# Nanobody substitutions against a Poribacteria sorting domain-containing protein

The target was a secretion system C-terminal sorting domain-containing protein from a Poribacteria bacterium.

Target sequence: MSSETVYNYPNPFRSSQGTTFRYVANEEVEEITVQIFNLNGEPIGILRRNGDGDIKWPNPDLNFGLYVYQMEVQLGTGQTRTFQRLLQVE

Starting nanobody, numbered sequentially along the chain: EVQLVESGGGLVQPGGSLRLSCAASGVTLSNGITGWFRQAPGKGREFVATHREWSDGGRTNYADSVKGRFTISRDNAGNSVYLQMNSLRAEDTAVYYCLFDPPGPPDSEEEFLYWGQGTQVTVSS

Backbone model:
Amino acid sequence: MSSETVYNYPNPFRSSQGTTFRYVANEEVEEITVQIFNLNGEPIGILRRNGDGDIKWPNPDLNFGLYVYQMEVQLGTGQTRTFQRLLQVE
Amino acid sequence: EVQLVESGGGLVQPGGSLRLSCAASGVTLSNGITGWFRQAPGKGREFVATHREWSDGGRTNYADSVKGRFTISRDNAGNSVYLQMNSLRAEDTAVYYCLFDPPGPPDSEEEFLYWGQGTQVTVSS
């Protein structure tokens, strides 16, 4: 099991394979938002989920390359956590 | 606090070679994803190479346009990442940027990518 708080798997991934985003939590999660950007900072997608759990992105139709995703996690405490990670499409 | 400083750029003739360096301070590169991207004049940013370090080994990935010519490597003792660029072409002219995606420890409240300021590579006869 990964020790990372935020990741996606597979990573890298083929676009036809898709990928799944995960937040590892010990606290109650109210909402998770994943926003995806190209290297120029342009938004290319957004995914949301109420509660904790995996966020699947089947067949995102992306070209080979590097992207950035930003995960925002709204906790039941009212606190918001923000993470940026690399997303690699092969 | 955290800094990634690129060096090694310059003017070189087609067919020549350059070695770019990315020195990090305030962060340890050995446990995360490091890499290079570039931006040519009037173009968007382009992926060049990544090196991923995991406890059971590492993996490199290259853009098709640079495979066989460029090699990414990492010097953990010197906390540095390198890009060896051979057989340079005019289309390799760009500002090259280093980036680092650190693994967050458990229960991290926030995490951001680190970017260098860039080093210019010009391939011209």

All structures and outcomes here are computed predictions, untested by experiment.

## 1. R59P and L113Y

R59P with L113Y was predicted to be very detrimental to binding. In the parent, here the starting nanobody, Arg59 formed a salt bridge with target Glu90, and Leu113 lay against target Val68, Gln84, Arg85 and Leu86. The variant could not be placed reliably. Proline removed the charge and tyrosine may have crowded the leucine's site, but their effects were inseparable.

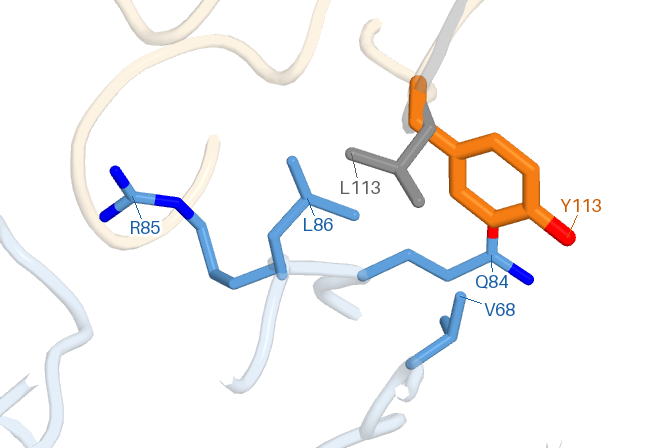
L113Y laid onto the parent's pose near target Val68, Gln84, Arg85 and Leu86, with the old side chain gray, the new orange and target residues blue. Only one of the repeated predictions is pictured each time, with dashes for its possible hydrogen bonds; the description keeps to bonds found in a majority of the models.

## 2. I33L and W54L

With I33L and W54L, predicted affinity was lower than the parent's. Ile33 in CDR1 had rested on target Leu86, whereas leucine only grazed Leu86 and Gln88, suggesting that shape mattered. Position 54 made no persistent contact either way. CDR3 also lost its hydrogen bond from Pro105 to target Thr5.

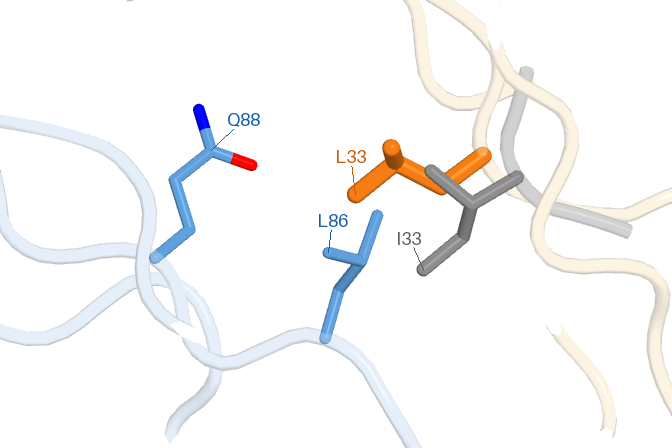
I33L beside target Leu86 and Gln88.

## 3. R52S and P106I

R52S with P106I hurt modelled binding. Arg52 in CDR2 had hydrogen-bonded to the backbone of target Asn11, while Pro106 only brushed target Ser3 and Thr5. Without a dependable structure for the variant, the cause remained unclear.

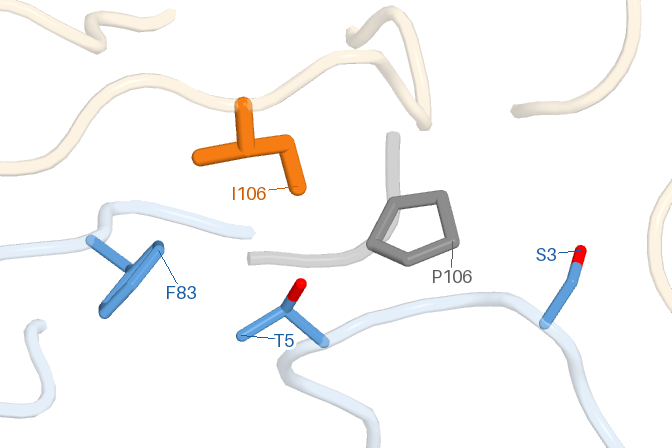
P106I laid onto the parent's pose near target Ser3, Thr5 and Phe83.

## 4. L99Q and F112I

The predicted effect of L99Q and F112I on binding was a large reduction. In CDR3, Leu99 had contacted target Leu86, and Phe112 target Thr82 and Gln84. The variant's placement was uncertain, but a polar amide would plausibly be a poor partner for leucine, and branched isoleucine might fit differently from a flat ring.

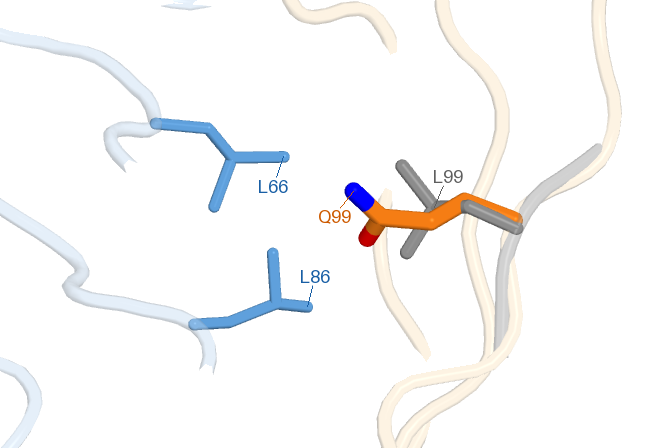
L99Q laid onto the parent's pose near target Leu66 and Leu86.

## 5. T50N and L113Y

Introducing T50N and L113Y gave much looser predicted binding. Thr50 in CDR2 had both touched target Leu66 and hydrogen-bonded to target Gln88, and asparagine lacks its methyl group. No trustworthy pose emerged. This second loss with Tyr113 cast suspicion on a large ring beside target Val68 and Leu86, without isolating it.

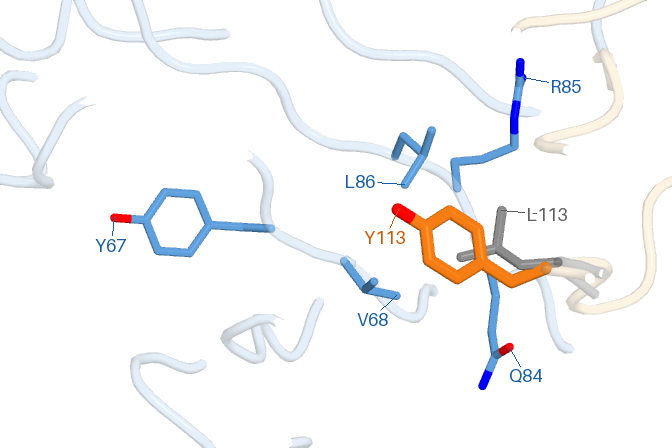
L113Y laid onto the parent's pose near target Tyr67, Val68 and Gln84 through Leu86.

## 6. G104E, D107F and F112L

With G104E, D107F and F112L, computed association was strongly disfavored relative to the parent. Gly104 had skimmed target Ser3, Glu4 and Thr5, Asp107 had hydrogen-bonded to target Thr5 and Asn26, and Phe112 had met target Thr82 and Gln84. The variant found no convincing orientation. A glutamate near Glu4 or the loss of aspartate's polar group could have contributed.

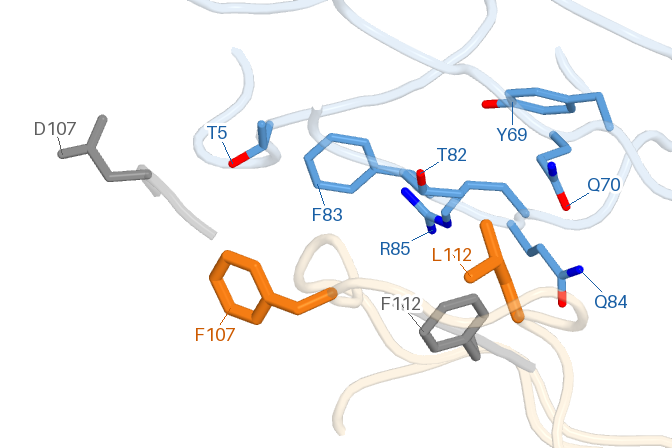
F112L and D107F laid onto the parent's pose near target Thr5, Tyr69, Gln70 and Thr82 through Arg85.

## 7. P102T and G104P

P102T with G104P was predicted to benefit binding, and this variant became the parent. The old residues had touched the target only lightly, and neither new one held a lasting contact. Elsewhere, binder Leu99 reached target Leu66 and binder Glu110 gained a salt bridge with target Arg81, while hydrogen bonds to target Thr5 and Thr82 were lost. Relocating a proline probably reshaped CDR3.

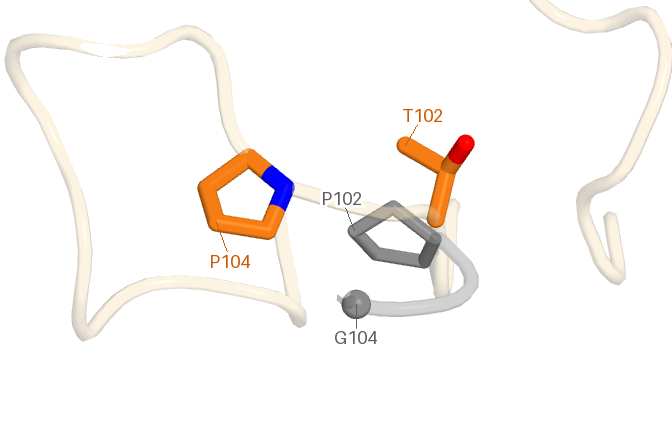
G104P and P102T, with the old binder laid onto the new pose and no target residue close enough to draw.

## 8. T50N, D101K and L113I

For T50N, D101K and L113I, predicted affinity was far lower, and the pose was unreliable. Asp101 in CDR3 had formed a salt bridge with target Arg85 and a hydrogen bond to the Leu86 backbone, so lysine would be expected to replace attraction with repulsion. Thr50's contact with target Leu66 and Leu113's with target Val68, Gln84 and Leu86 were also at stake.

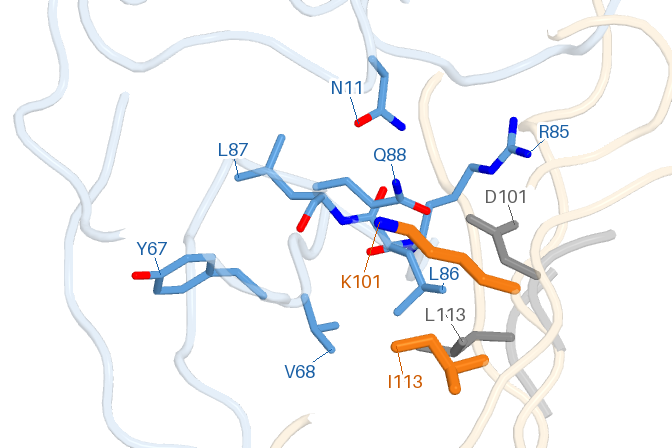
D101K and L113I laid onto the parent's pose near target Asn11, Tyr67, Val68 and Arg85 through Gln88.

## 9. F112H and L113H

F112H with L113H badly hurt modelled binding. Phe112 now lay against target Phe83 and Arg85, and Leu113 against target Val68, Gln84 and Leu86. The variant's position was doubtful, but polar imidazoles seemed poor replacements on this partly hydrophobic surface.

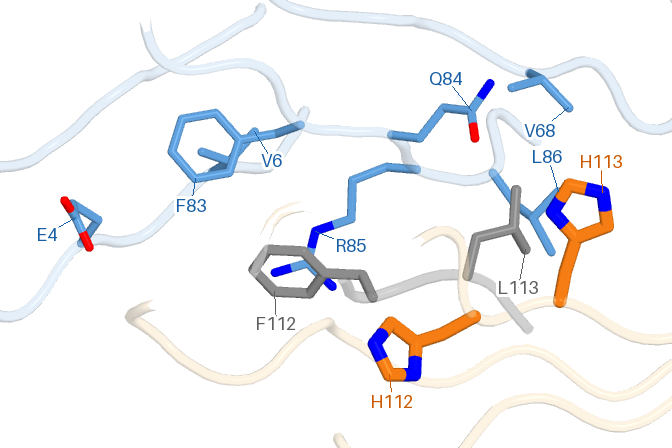
L113H and F112H near target Glu4, Val6, Val68 and Phe83 through Leu86.

## 10. D101I and E110R

The predicted effect of D101I and E110R was a steep reduction in binding, with no credible pose. Both removed acids that had paired with target arginines, Asp101 with Arg85 and Glu110 with Arg81. Isoleucine also could not supply aspartate's hydrogen bond to the target backbone. Neither substitution could be blamed alone.

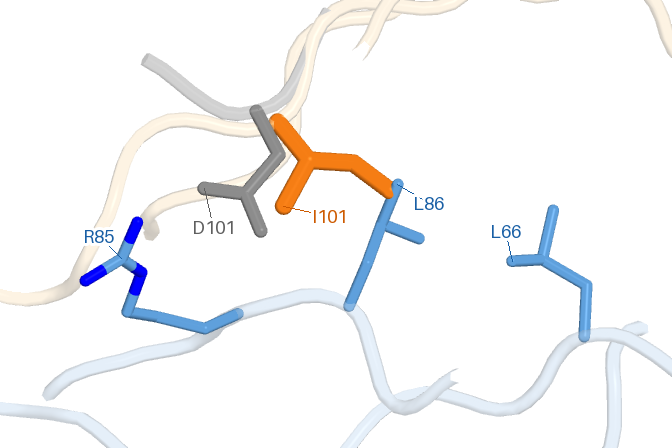
D101I laid onto the parent's pose near target Leu66, Arg85 and Leu86.

## 11. R52L, D101W and E109Y

Introducing R52L, D101W and E109Y gave far looser predicted binding and an unresolved placement. Arg52 had engaged target Asn11 and Pro12, while Glu109 scarcely met target Arg81 and Phe83. Basic, aliphatic and aromatic replacements for Asp101 had now all accompanied large losses, suggesting that target Arg85 needed its acidic partner.

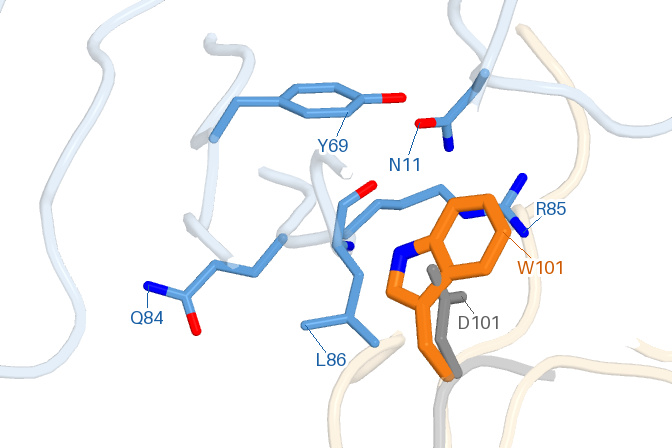
D101W laid onto the parent's pose near target Asn11, Tyr69 and Gln84 through Leu86.

## 12. I33M and P105V

With I33M and P105V, computed association was favored over the parent, and both were carried forward. Met33 kept isoleucine's contact with target Leu86 and extended to Gln88, perhaps because its flexible, unbranched chain fitted where leucine had not. Position 105 had no stable contact before or after. Framework Asn61 gained a hydrogen bond to target Glu90, although binder Leu99 left target Leu66.

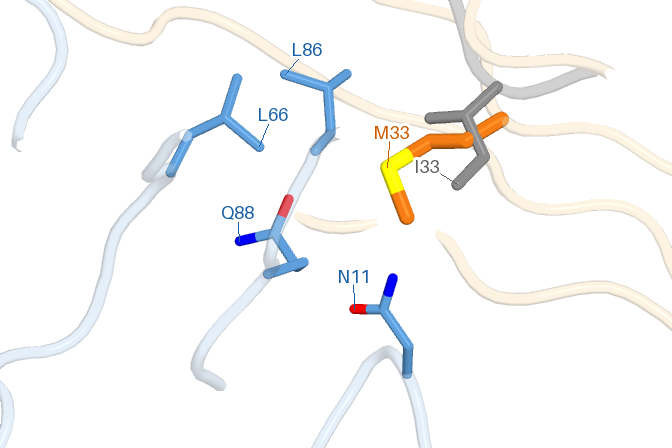
I33M near target Asn11, Leu66, Leu86 and Gln88.

## 13. D56G and F112L

D56G with F112L was predicted to be severely detrimental. Phe112 had covered target Val6, Phe83 and Arg85, whereas leucine only brushed Phe83 and Gln84, and binder Pro104 took up the vacated contacts. Position 56 stayed off the target, but binder Arg52 lost its hold on target Asn11 and Pro12, so glycine may have loosened CDR2.

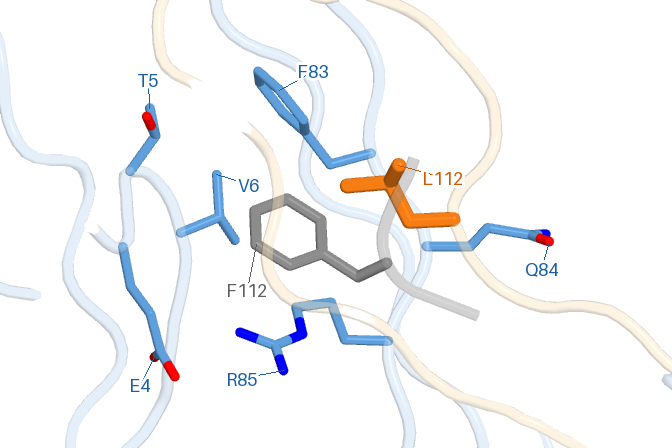
F112L near target Glu4 through Val6 and Phe83 through Arg85.

## 14. D107T, E110R and F112L

For D107T, E110R and F112L, predicted affinity was higher, making this the new parent. Unlike Asp107 in the outgoing parent, Thr107 formed a backbone-to-backbone hydrogen bond with target Glu4. Arg110 traded glutamate's salt bridge with target Arg81 for one with Glu4, despite remaining near Arg81's like charge. Leu112 this time retained phenylalanine's contacts with target Val6, Phe83 and Arg85.

The backbones of binder Thr102 and Pro103 also gained hydrogen bonds to target Arg85, and Pro104 settled against target Tyr7. Both E110R and F112L had appeared in losing variants, so their value apparently depended on the accompanying residues.

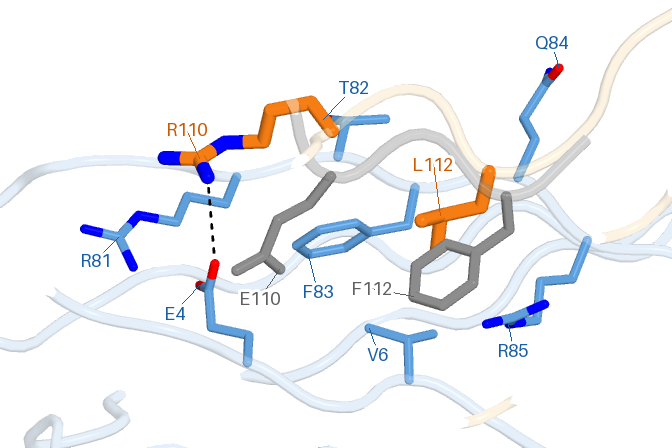
F112L and E110R near target Glu4, Val6 and Arg81 through Arg85.

## 15. V105N and P106E

V105N with P106E greatly hurt modelled binding. Val105 and Pro106 had only skirted target Glu4 and Thr5. Asn105 made no sustained contact, and Glu106 just reached Glu4. The backbone hydrogen bonds from binder Pro103 to target Arg85 and from Thr107 to Glu4 disappeared, perhaps because the loop lost proline's rigidity or was repelled by Glu4.

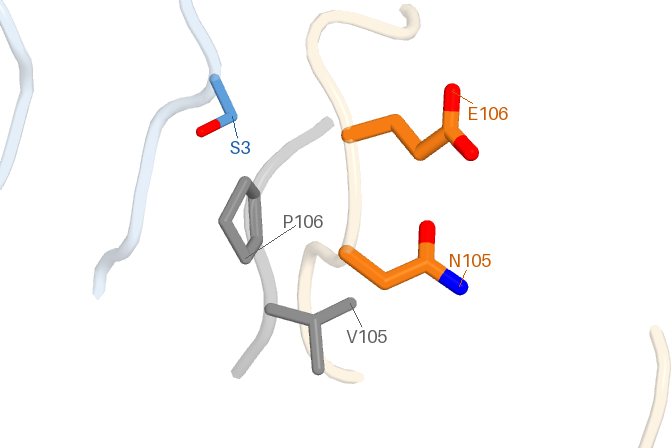
P106E and V105N near target Ser3, with the old binder laid onto the new pose.

## 16. P104A and L112V

The predicted effect of P104A and L112V was a large reduction in binding. Ala104 lost proline's contact with target Tyr7, and Val112 kept target Arg85 but no longer reached Val6 or Phe83. The same two backbone hydrogen bonds vanished, along with binder Arg110's salt bridge to target Glu4. The smaller side chains probably left the loop poorly supported.

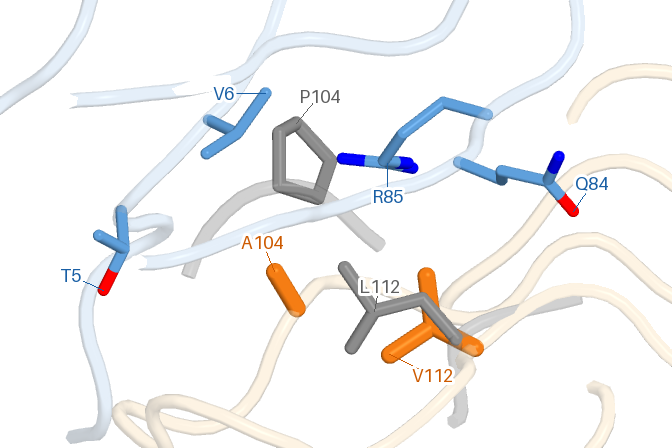
P104A and L112V near target Thr5, Val6, Gln84 and Arg85, with the old binder laid onto the new pose.

## 17. R52A and E109S

Introducing R52A and E109S gave tighter predicted binding, and both were kept. Ala52 still touched target Pro12 but gave up arginine's hydrogen bond to the target Asn11 backbone, which binder Trp54 now engaged. Position 109 grazed target Phe83 before and after. Alanine may have let CDR2 approach more closely, though the earlier loss with Ser52 and Ile106 showed that a small residue here did not guarantee a gain.

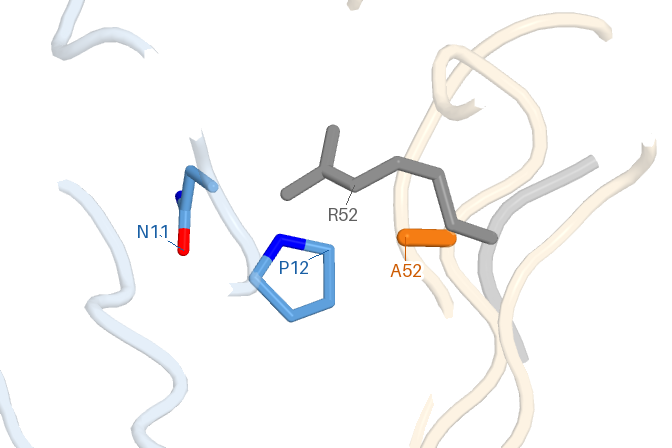
R52A beside target Asn11 and Pro12.

## What the predictions favored

Variant 17 was the best design, with a confidently modelled interface and far better predicted binding than the start. It carried I33M, R52A, P102T, G104P, P105V, D107T, E109S, E110R and F112L.

Final sequence: EVQLVESGGGLVQPGGSLRLSCAASGVTLSNGMTGWFRQAPGKGREFVATHAEWSDGGRTNYADSVKGRFTISRDNAGNSVYLQMNSLRAEDTAVYYCLFDTPPVPTSSRELLYWGQGTQVTVSS

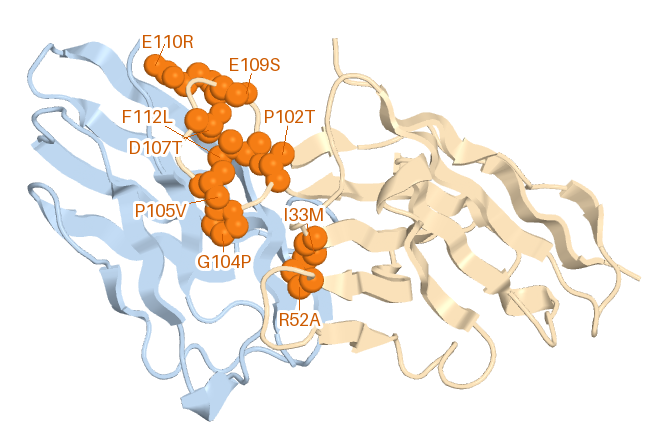
The final complex, with the target pale blue, the binder pale orange and side chains differing from the start as orange spheres.

The predictions favored hydrophobic cover for the target's strands: binder Met33, Leu99 and Leu113 on Leu86, Leu113 and Trp115 on Val68, Phe47 and Thr50 on Leu66, and Leu112 or a phenylalanine on Val6 and Phe83. They also favored complementary charges, with binder Asp101 facing target Arg85, Arg59 facing Glu90 and, in the final loop, Arg110 facing Glu4. Binder Arg45, never varied, held the backbone of target Leu39, while Ala52, Trp54 and Ser55 met target Asn11 and Pro12. Prolines at 104 and 106 appeared to support CDR3's backbone bonds to the target.

Since substitutions always came in groups, the warnings were inferences too. The predictions argued against replacing Asp101 or Leu113, putting polar residues at 99 or 112, shrinking 104 and 112 together, and adding acids to the CDR3 tip near target Glu4.